Q: The target is RNA polymerase subunit sigma-70 from Megasphaera.

Target sequence: MTAKEFLNQIRRQEKLLRAVERERDQIRADMLNLKGAKLNERVTGTKQSDLSDAYIRLETYEERVNDEWDRLIGLREQGKKLIATVEDADQQTILYDRYINCMSWEEIAVGMHYSWRHTLRVHGAALQNLKDVI

Starting binder: MDKYEELAEIVVAMYFNGLIDKENAQKAIKKVKEGKKKNGTKELKELMEVLFKMLPDDDDGEEIKKEAIEILEELEK

Predicted complex (target, then binder):
Amino acid sequence: MTAKEFLNQIRRQEKLLRAVERERDQIRADMLNLKGAKLNERVTGTKQSDLSDAYIRLETYEERVNDEWDRLIGLREQGKKLIATVEDADQQTILYDRYINCMSWEEIAVGMHYSWRHTLRVHGAALQNLKDVI
Amino acid sequence: MDKYEELAEIVVAMYFNGLIDKENAQKAIKKVKEGKKKNGTKELKELMEVLFKMLPDDDDGEEIKKEAIEILEELEK
Repeated sequence: MTAKEFLNQIRRQEKLLRAVERERDQIRADMLNLKGAKLNERVTGTKQSDLSDAYIRLETYEERVNDEWDRLIGLREQGKKLIATVEDADQQTILYDRYINCMSWEEIAVGMHYSWRHTLRVHGAALQNLKDVI
Repeated sequence: MDKYEELAEIVVAMYFNGLIDKENAQKAIKKVKEGKKKNGTKELKELMEVLFKMLPDDDDGEEIKKEAIEILEELEK
């Protein structure tokens, strides 16, 4: 596995975590609406099985969120070790911002006071200085 | 820096990031130079669109396409 392939895996894992968190948040909102309707005794058509199903789904997704967080944390720890092998501070900063902080090229360029194009050139050089991941 | 040079720098950045091969990078640089000399953009735009199809379908590809398209639009003014 190349270093770039591994670093991109970190970005993909963060996107997956964000998606799973959004789904968990939707399930939580649905459950709160069911609880609110039951508490107000205005429930028409709301059933105890609907609320029980929502609790089961929420518990499943909370566990899923925790698992995806653990996976992301592990990938980031490996990524930080890989990035630390790059001696140049600007190259190391760009790698960190891109892959650990998951920033866009424009955000990185603004923060470093680089042009967008110079940011990509420095990133290309940084990739050449990375050691491959087994 | 003029817009032709900016586009050439994007092509070079694509190559150094491993997104296009050397042959396609050299072809694109040649077309940028020809376009600058003759103030022509049609063949350059067509070649850039071929290169865009080679870019990964991810954030890197989309961010690069956006910047290159903006430059091509400025050249057509």

A: Every structure and binding outcome here is inferred by computation, and none is measured.

Q: What does D60→N do to the binder?

A: It comes out behind in the prediction, so the start remains the working design. The replacement removes a negative charge from helix 4, but neither version can be placed reliably on the target, so contacts offer no explanation.

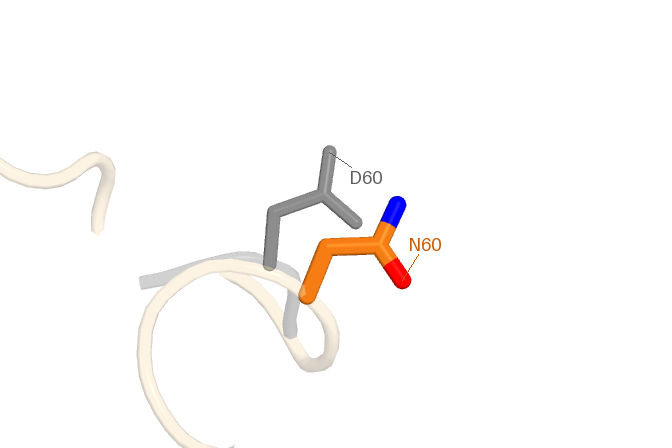
D60→N, with the old binder laid onto the new pose, the old side chain gray and the new one orange; target residues, blue in close-ups, are too distant to be drawn. Only one of the repeated predictions is pictured each time, with dashes for its possible hydrogen bonds; the text counts only contacts that most of the models share.

Q: And E67→R, also in helix 4?

A: This candidate comes out ahead and becomes the working design. The binder now has a credible pose, with its R67 lying against target W116. Arginine can rest on an aromatic ring, and losing the acid may also help.

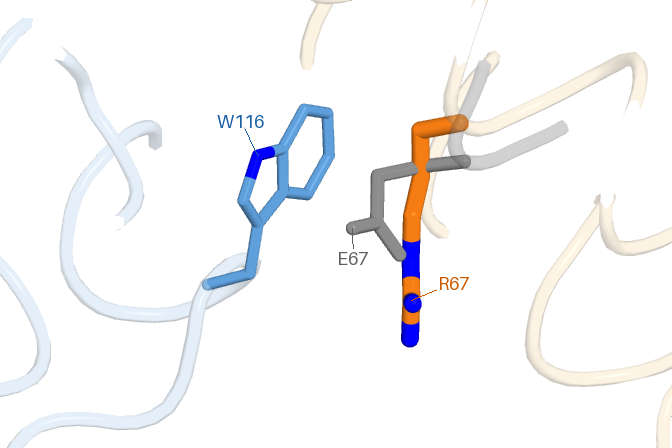
E67→R beside target W116.

Q: What about D60→E with R67→S?

A: The pair falls behind. Binder D60 forms salt bridges with target K4 and R98; the longer glutamate keeps the K4 bridge, loses R98 and leans on target W105 and L120. Serine still meets target W116 and adds a hydrogen bond to R117. The pose shifts and other contacts rearrange, so neither replacement can be blamed alone.

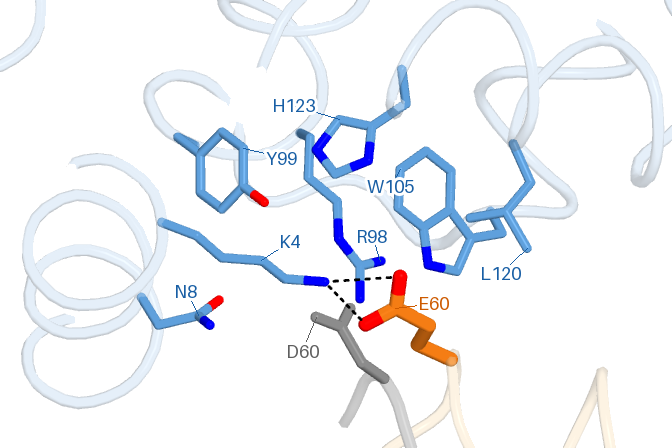
D60→E among target residues including K4, R98, W105 and L120.

Q: How does D59→W fare?

A: It lands far behind in the prediction. Binder D59, in helix 4, forms salt bridges with target R11 and K15, whereas the tryptophan version has no dependable pose. A bulky, neutral ring probably suits this positive patch poorly.

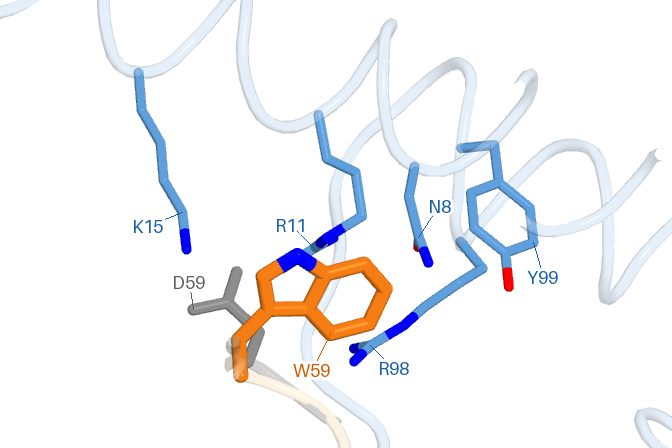
D59→W with target residues including R11, K15 and R98.

Q: Suppose N17→H and E63→Y are made together?

A: That candidate also comes out far behind. Binder N17, in helix 1, hydrogen-bonds to target H123 and the L120 backbone. Binder E63, in helix 4, pairs with target R98, rests against S104 and W105, and bonds to the W105 backbone. After the replacements the placement is uncertain, and either disruption could be responsible.

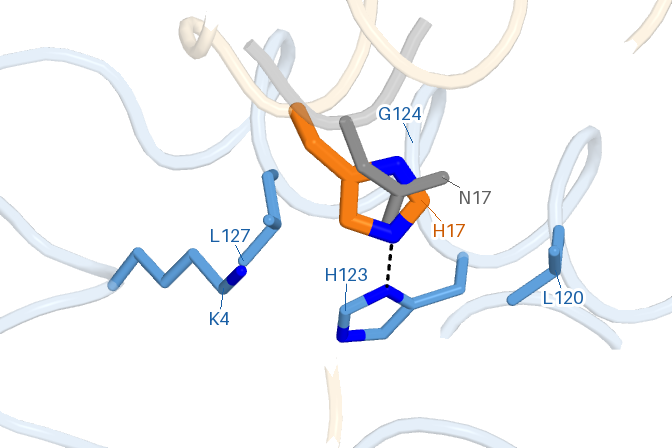
N17→H with target K4, L120, H123, G124 and L127.

Q: What happens with D60→H and I64→K?

A: The prediction puts them far behind, with no trustworthy pose. Histidine removes the acid that pairs with target K4 and R98, while lysine puts a charge where binder I64 makes nonpolar contact with target W116. Both could plausibly hurt near such a positive surface.

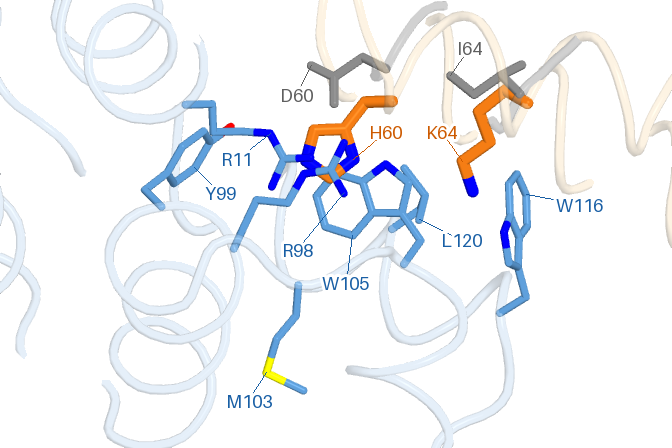
D60→H and I64→K laid onto the earlier pose, with target residues including R98, W105 and W116.

Q: And D59→E alone?

A: It comes out behind. Glutamate keeps the salt bridges to target R11 and K15, but lies against K15 instead of R11, and binder I64 loses contact with target W116. Since the charge is unchanged, the extra length may fit less well in this setting.

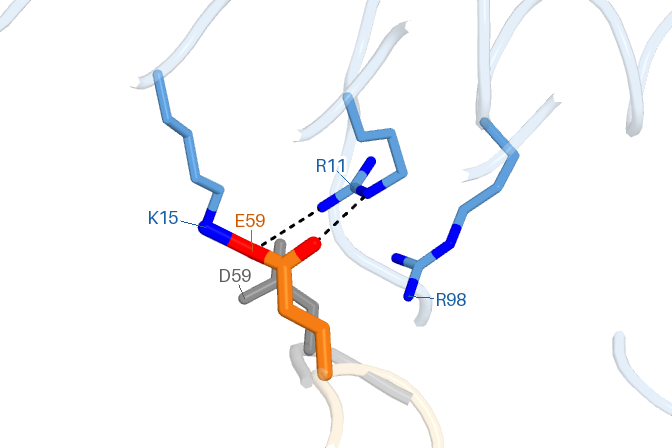
D59→E with target R11, K15 and R98.

Q: What follows from E63→Q with I64→M?

A: They drop far behind, and the pose becomes unreliable. Glutamine cannot reproduce the salt bridge from binder E63 to target R98, and flexible methionine replaces a branched side chain against target W116. Their effects cannot be separated.

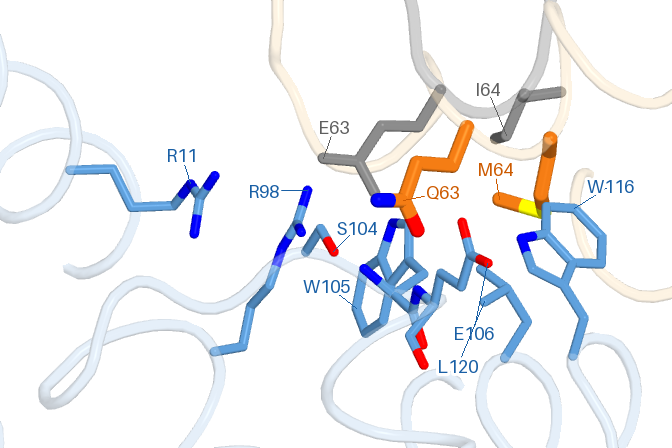
E63→Q and I64→M laid onto the earlier pose, with target residues including R98, W105 and W116.

Q: What about E9→K, in helix 1?

A: This replacement comes out far behind. Binder E9 lies along target R117 and forms a salt bridge with it; with lysine, no convincing placement emerges. Turning attraction into repulsion is the likely cause.

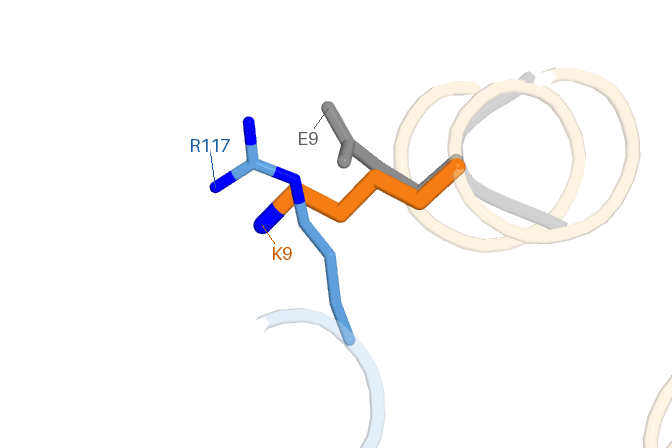
E9→K laid onto the earlier pose, beside target R117.

Q: How do D59→K and R67→Y do together?

A: They end up far behind, without a settled pose. Lysine brings positive charge to where binder D59 pairs with target R11 and K15, which suggests repulsion. Tyrosine also replaces the arginine against target W116, and its share is unknown.

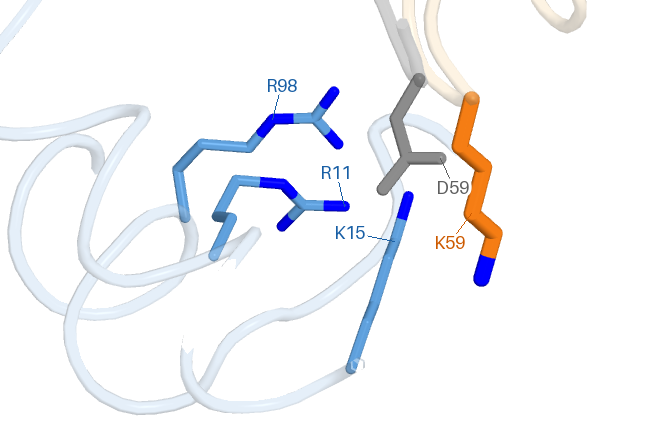
D59→K laid onto the earlier pose, with target R11, K15 and R98.

Q: And D59→N?

A: It too is far behind in the prediction, and its placement is doubtful. Asparagine is about the size of aspartate but cannot form the salt bridges to target R11 and K15. Among the replacements at this position, only glutamate preserves a reliable pose, which points to a need for negative charge.

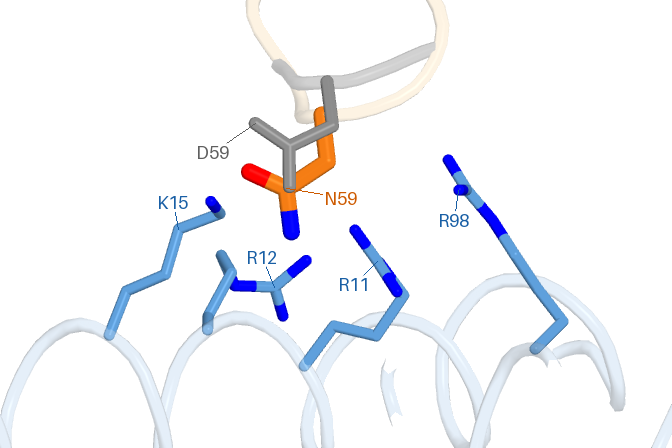
D59→N with target R11, R12, K15 and R98.

Q: Where does D60→Y with E63→H land?

A: Far behind the working design, with no pose that can be trusted. Binder D60 pairs with target K4 and R98, and binder E63 also pairs with R98. Swapping both acids for rings probably leaves those positive charges without partners, though neither replacement is isolated here.

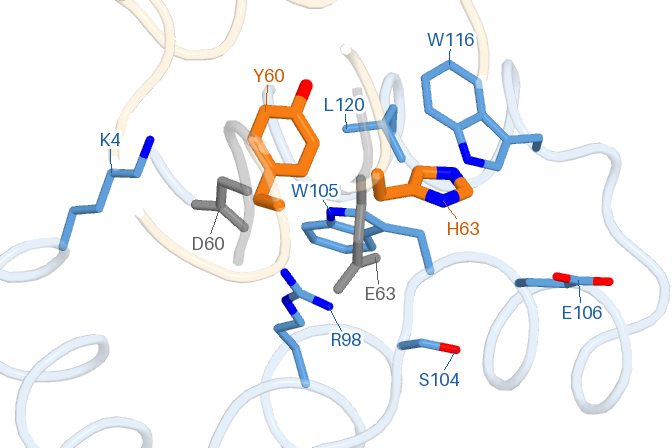
D60→Y and E63→H laid onto the earlier pose, with target residues including K4, R98 and W105.

Q: What does F16→L do in helix 1?

A: It comes out ahead and joins R67 in the working design. Leucine rests against target R121, just as phenylalanine does. The smaller side chain may fit more easily, but the contacts do not explain the gain.

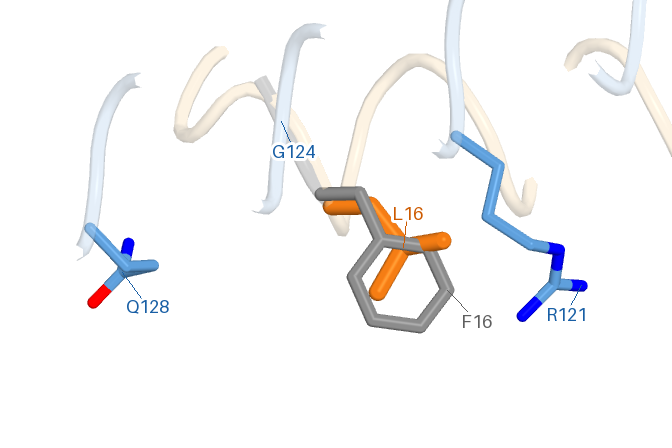
F16→L with target R121, G124 and Q128.

Q: What about A13→I with E63→Y?

A: The prediction puts this pair ahead, and both enter the working design. In helix 1, binder A13 meets only target L120, while isoleucine reaches W116, R117, L120 and R121. Binder Y63 gives up the glutamate's salt bridges to target R11 and R98 and its bond to the W105 backbone, and spreads across W105, E106, W116 and L120. Elsewhere, binder E6 gains a salt bridge to target R117 and binder D59 one to target R98, while binder L16 eases off target R121 and binder I64 leaves target W116.

Broader nonpolar contact probably outweighs the losses, though the credit cannot be divided. E63→Y comes out far behind alongside N17→H, so that result may reflect the histidine or the different surroundings.

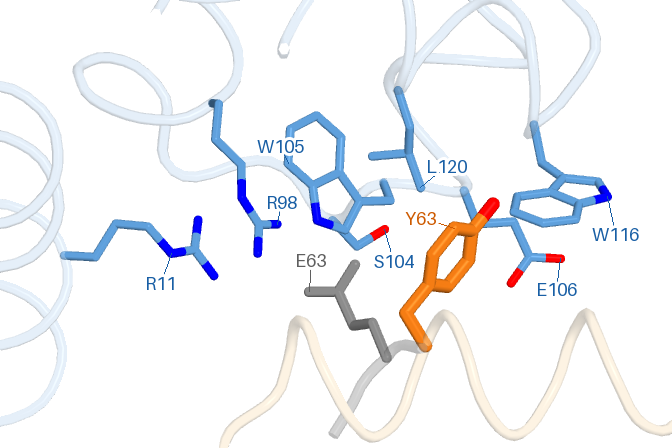
E63→Y with target residues including W105, E106, W116 and L120.

Q: And L16→V with D60→E?

A: This candidate falls behind. Valine settles against target G124, which leucine only grazes. Glutamate at 60 keeps the bridge to target K4 and leans on W105 and L120, but loses the aspartate's bridge to R98 and hydrogen bond to W105. Binder E6, I10 and N17 each lose a contact too. Both candidates with D60→E lose its R98 bridge and trail, which suggests the shorter acid fits better, although each carries a second replacement.

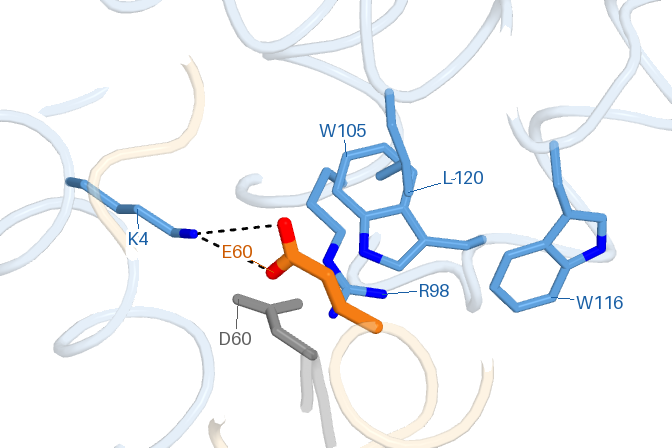
D60→E with target K4, R98, W105, W116 and L120.

Q: How does D59→E fare with A68→S?

A: Together they come out ahead, and the working design takes both. Glutamate keeps the aspartate's salt bridges to target R11, K15 and R98. In helix 4, binder S68 just brushes target W116, where alanine has no lasting contact. Binder L16 now rests on target G124 and makes a backbone hydrogen bond to Q128, while the bridges from binder E9 to target R121 and binder D60 to target K4 disappear. Since D59→E alone trails in an earlier design, the gain may depend on the serine or on the intervening replacements.

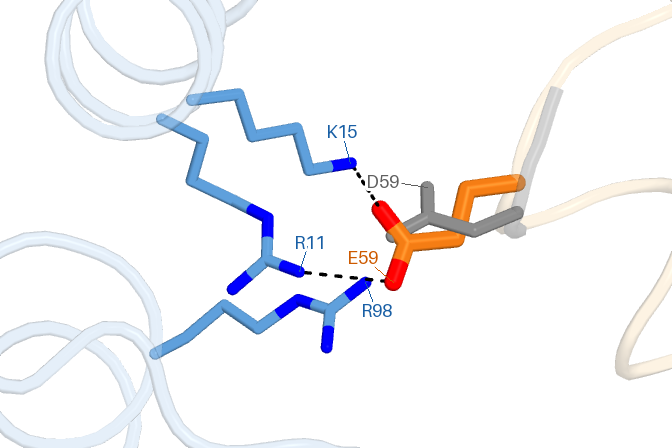
D59→E with target R11, K15 and R98.

Q: What does Q26→I do in helix 2?

A: It comes out about level in the prediction, so the working design keeps Q26. Neither side chain makes steady contact with the target, which is consistent with so little change.

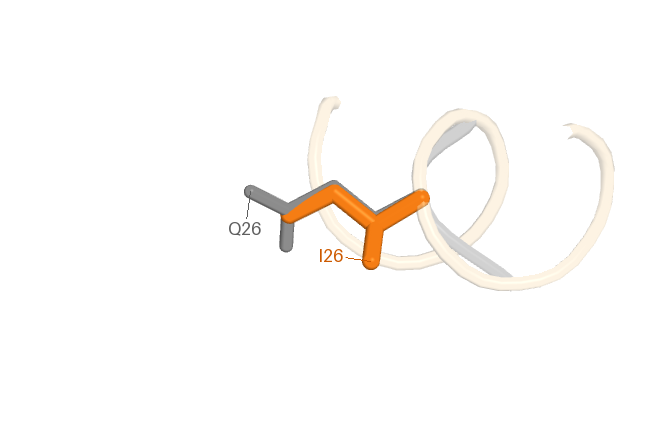
Q26→I, with no target residue near enough to be drawn.

Q: Which design is best overall?

A: The one carrying A13→I, F16→L, D59→E, E63→Y, E67→R and A68→S. It comes out far ahead of the start, with a confidently predicted interface.

Final binder: MDKYEELAEIVVIMYLNGLIDKENAQKAIKKVKEGKKKNGTKELKELMEVLFKMLPDDEDGEYIKKRSIEILEELEK

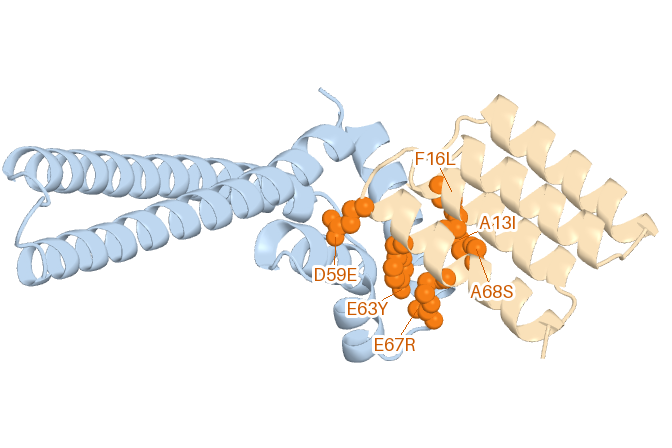
The whole final complex, with the target pale blue, the binder pale orange and the side chains that differ from the start as orange spheres.

Q: What does this target want from a binder?

A: The predictions favor acids facing the target's positive residues, around a nonpolar center, all presented by binder helices 1 and 4. An acid at binder 59 pairs with target R11, K15 and R98, aspartate at 60 with target R98, and glutamates at 6 and 9 with target R117.

In the center, they favor binder I10, I13, Y63 and I64 covering the patch around target W105, W116 and L120, with arginine rather than glutamate at binder 67 against target W116. At the edge, leucine is preferred to phenylalanine at binder 16, and binder N17 supplies hydrogen bonds to target H123 and the L120 backbone.

They disfavor lysine at binder 9 and any tried loss of the acid at 59. Removing the acid at 60, putting a charge at 64 and replacing N17 also look unfavorable, though that evidence comes mostly from paired replacements.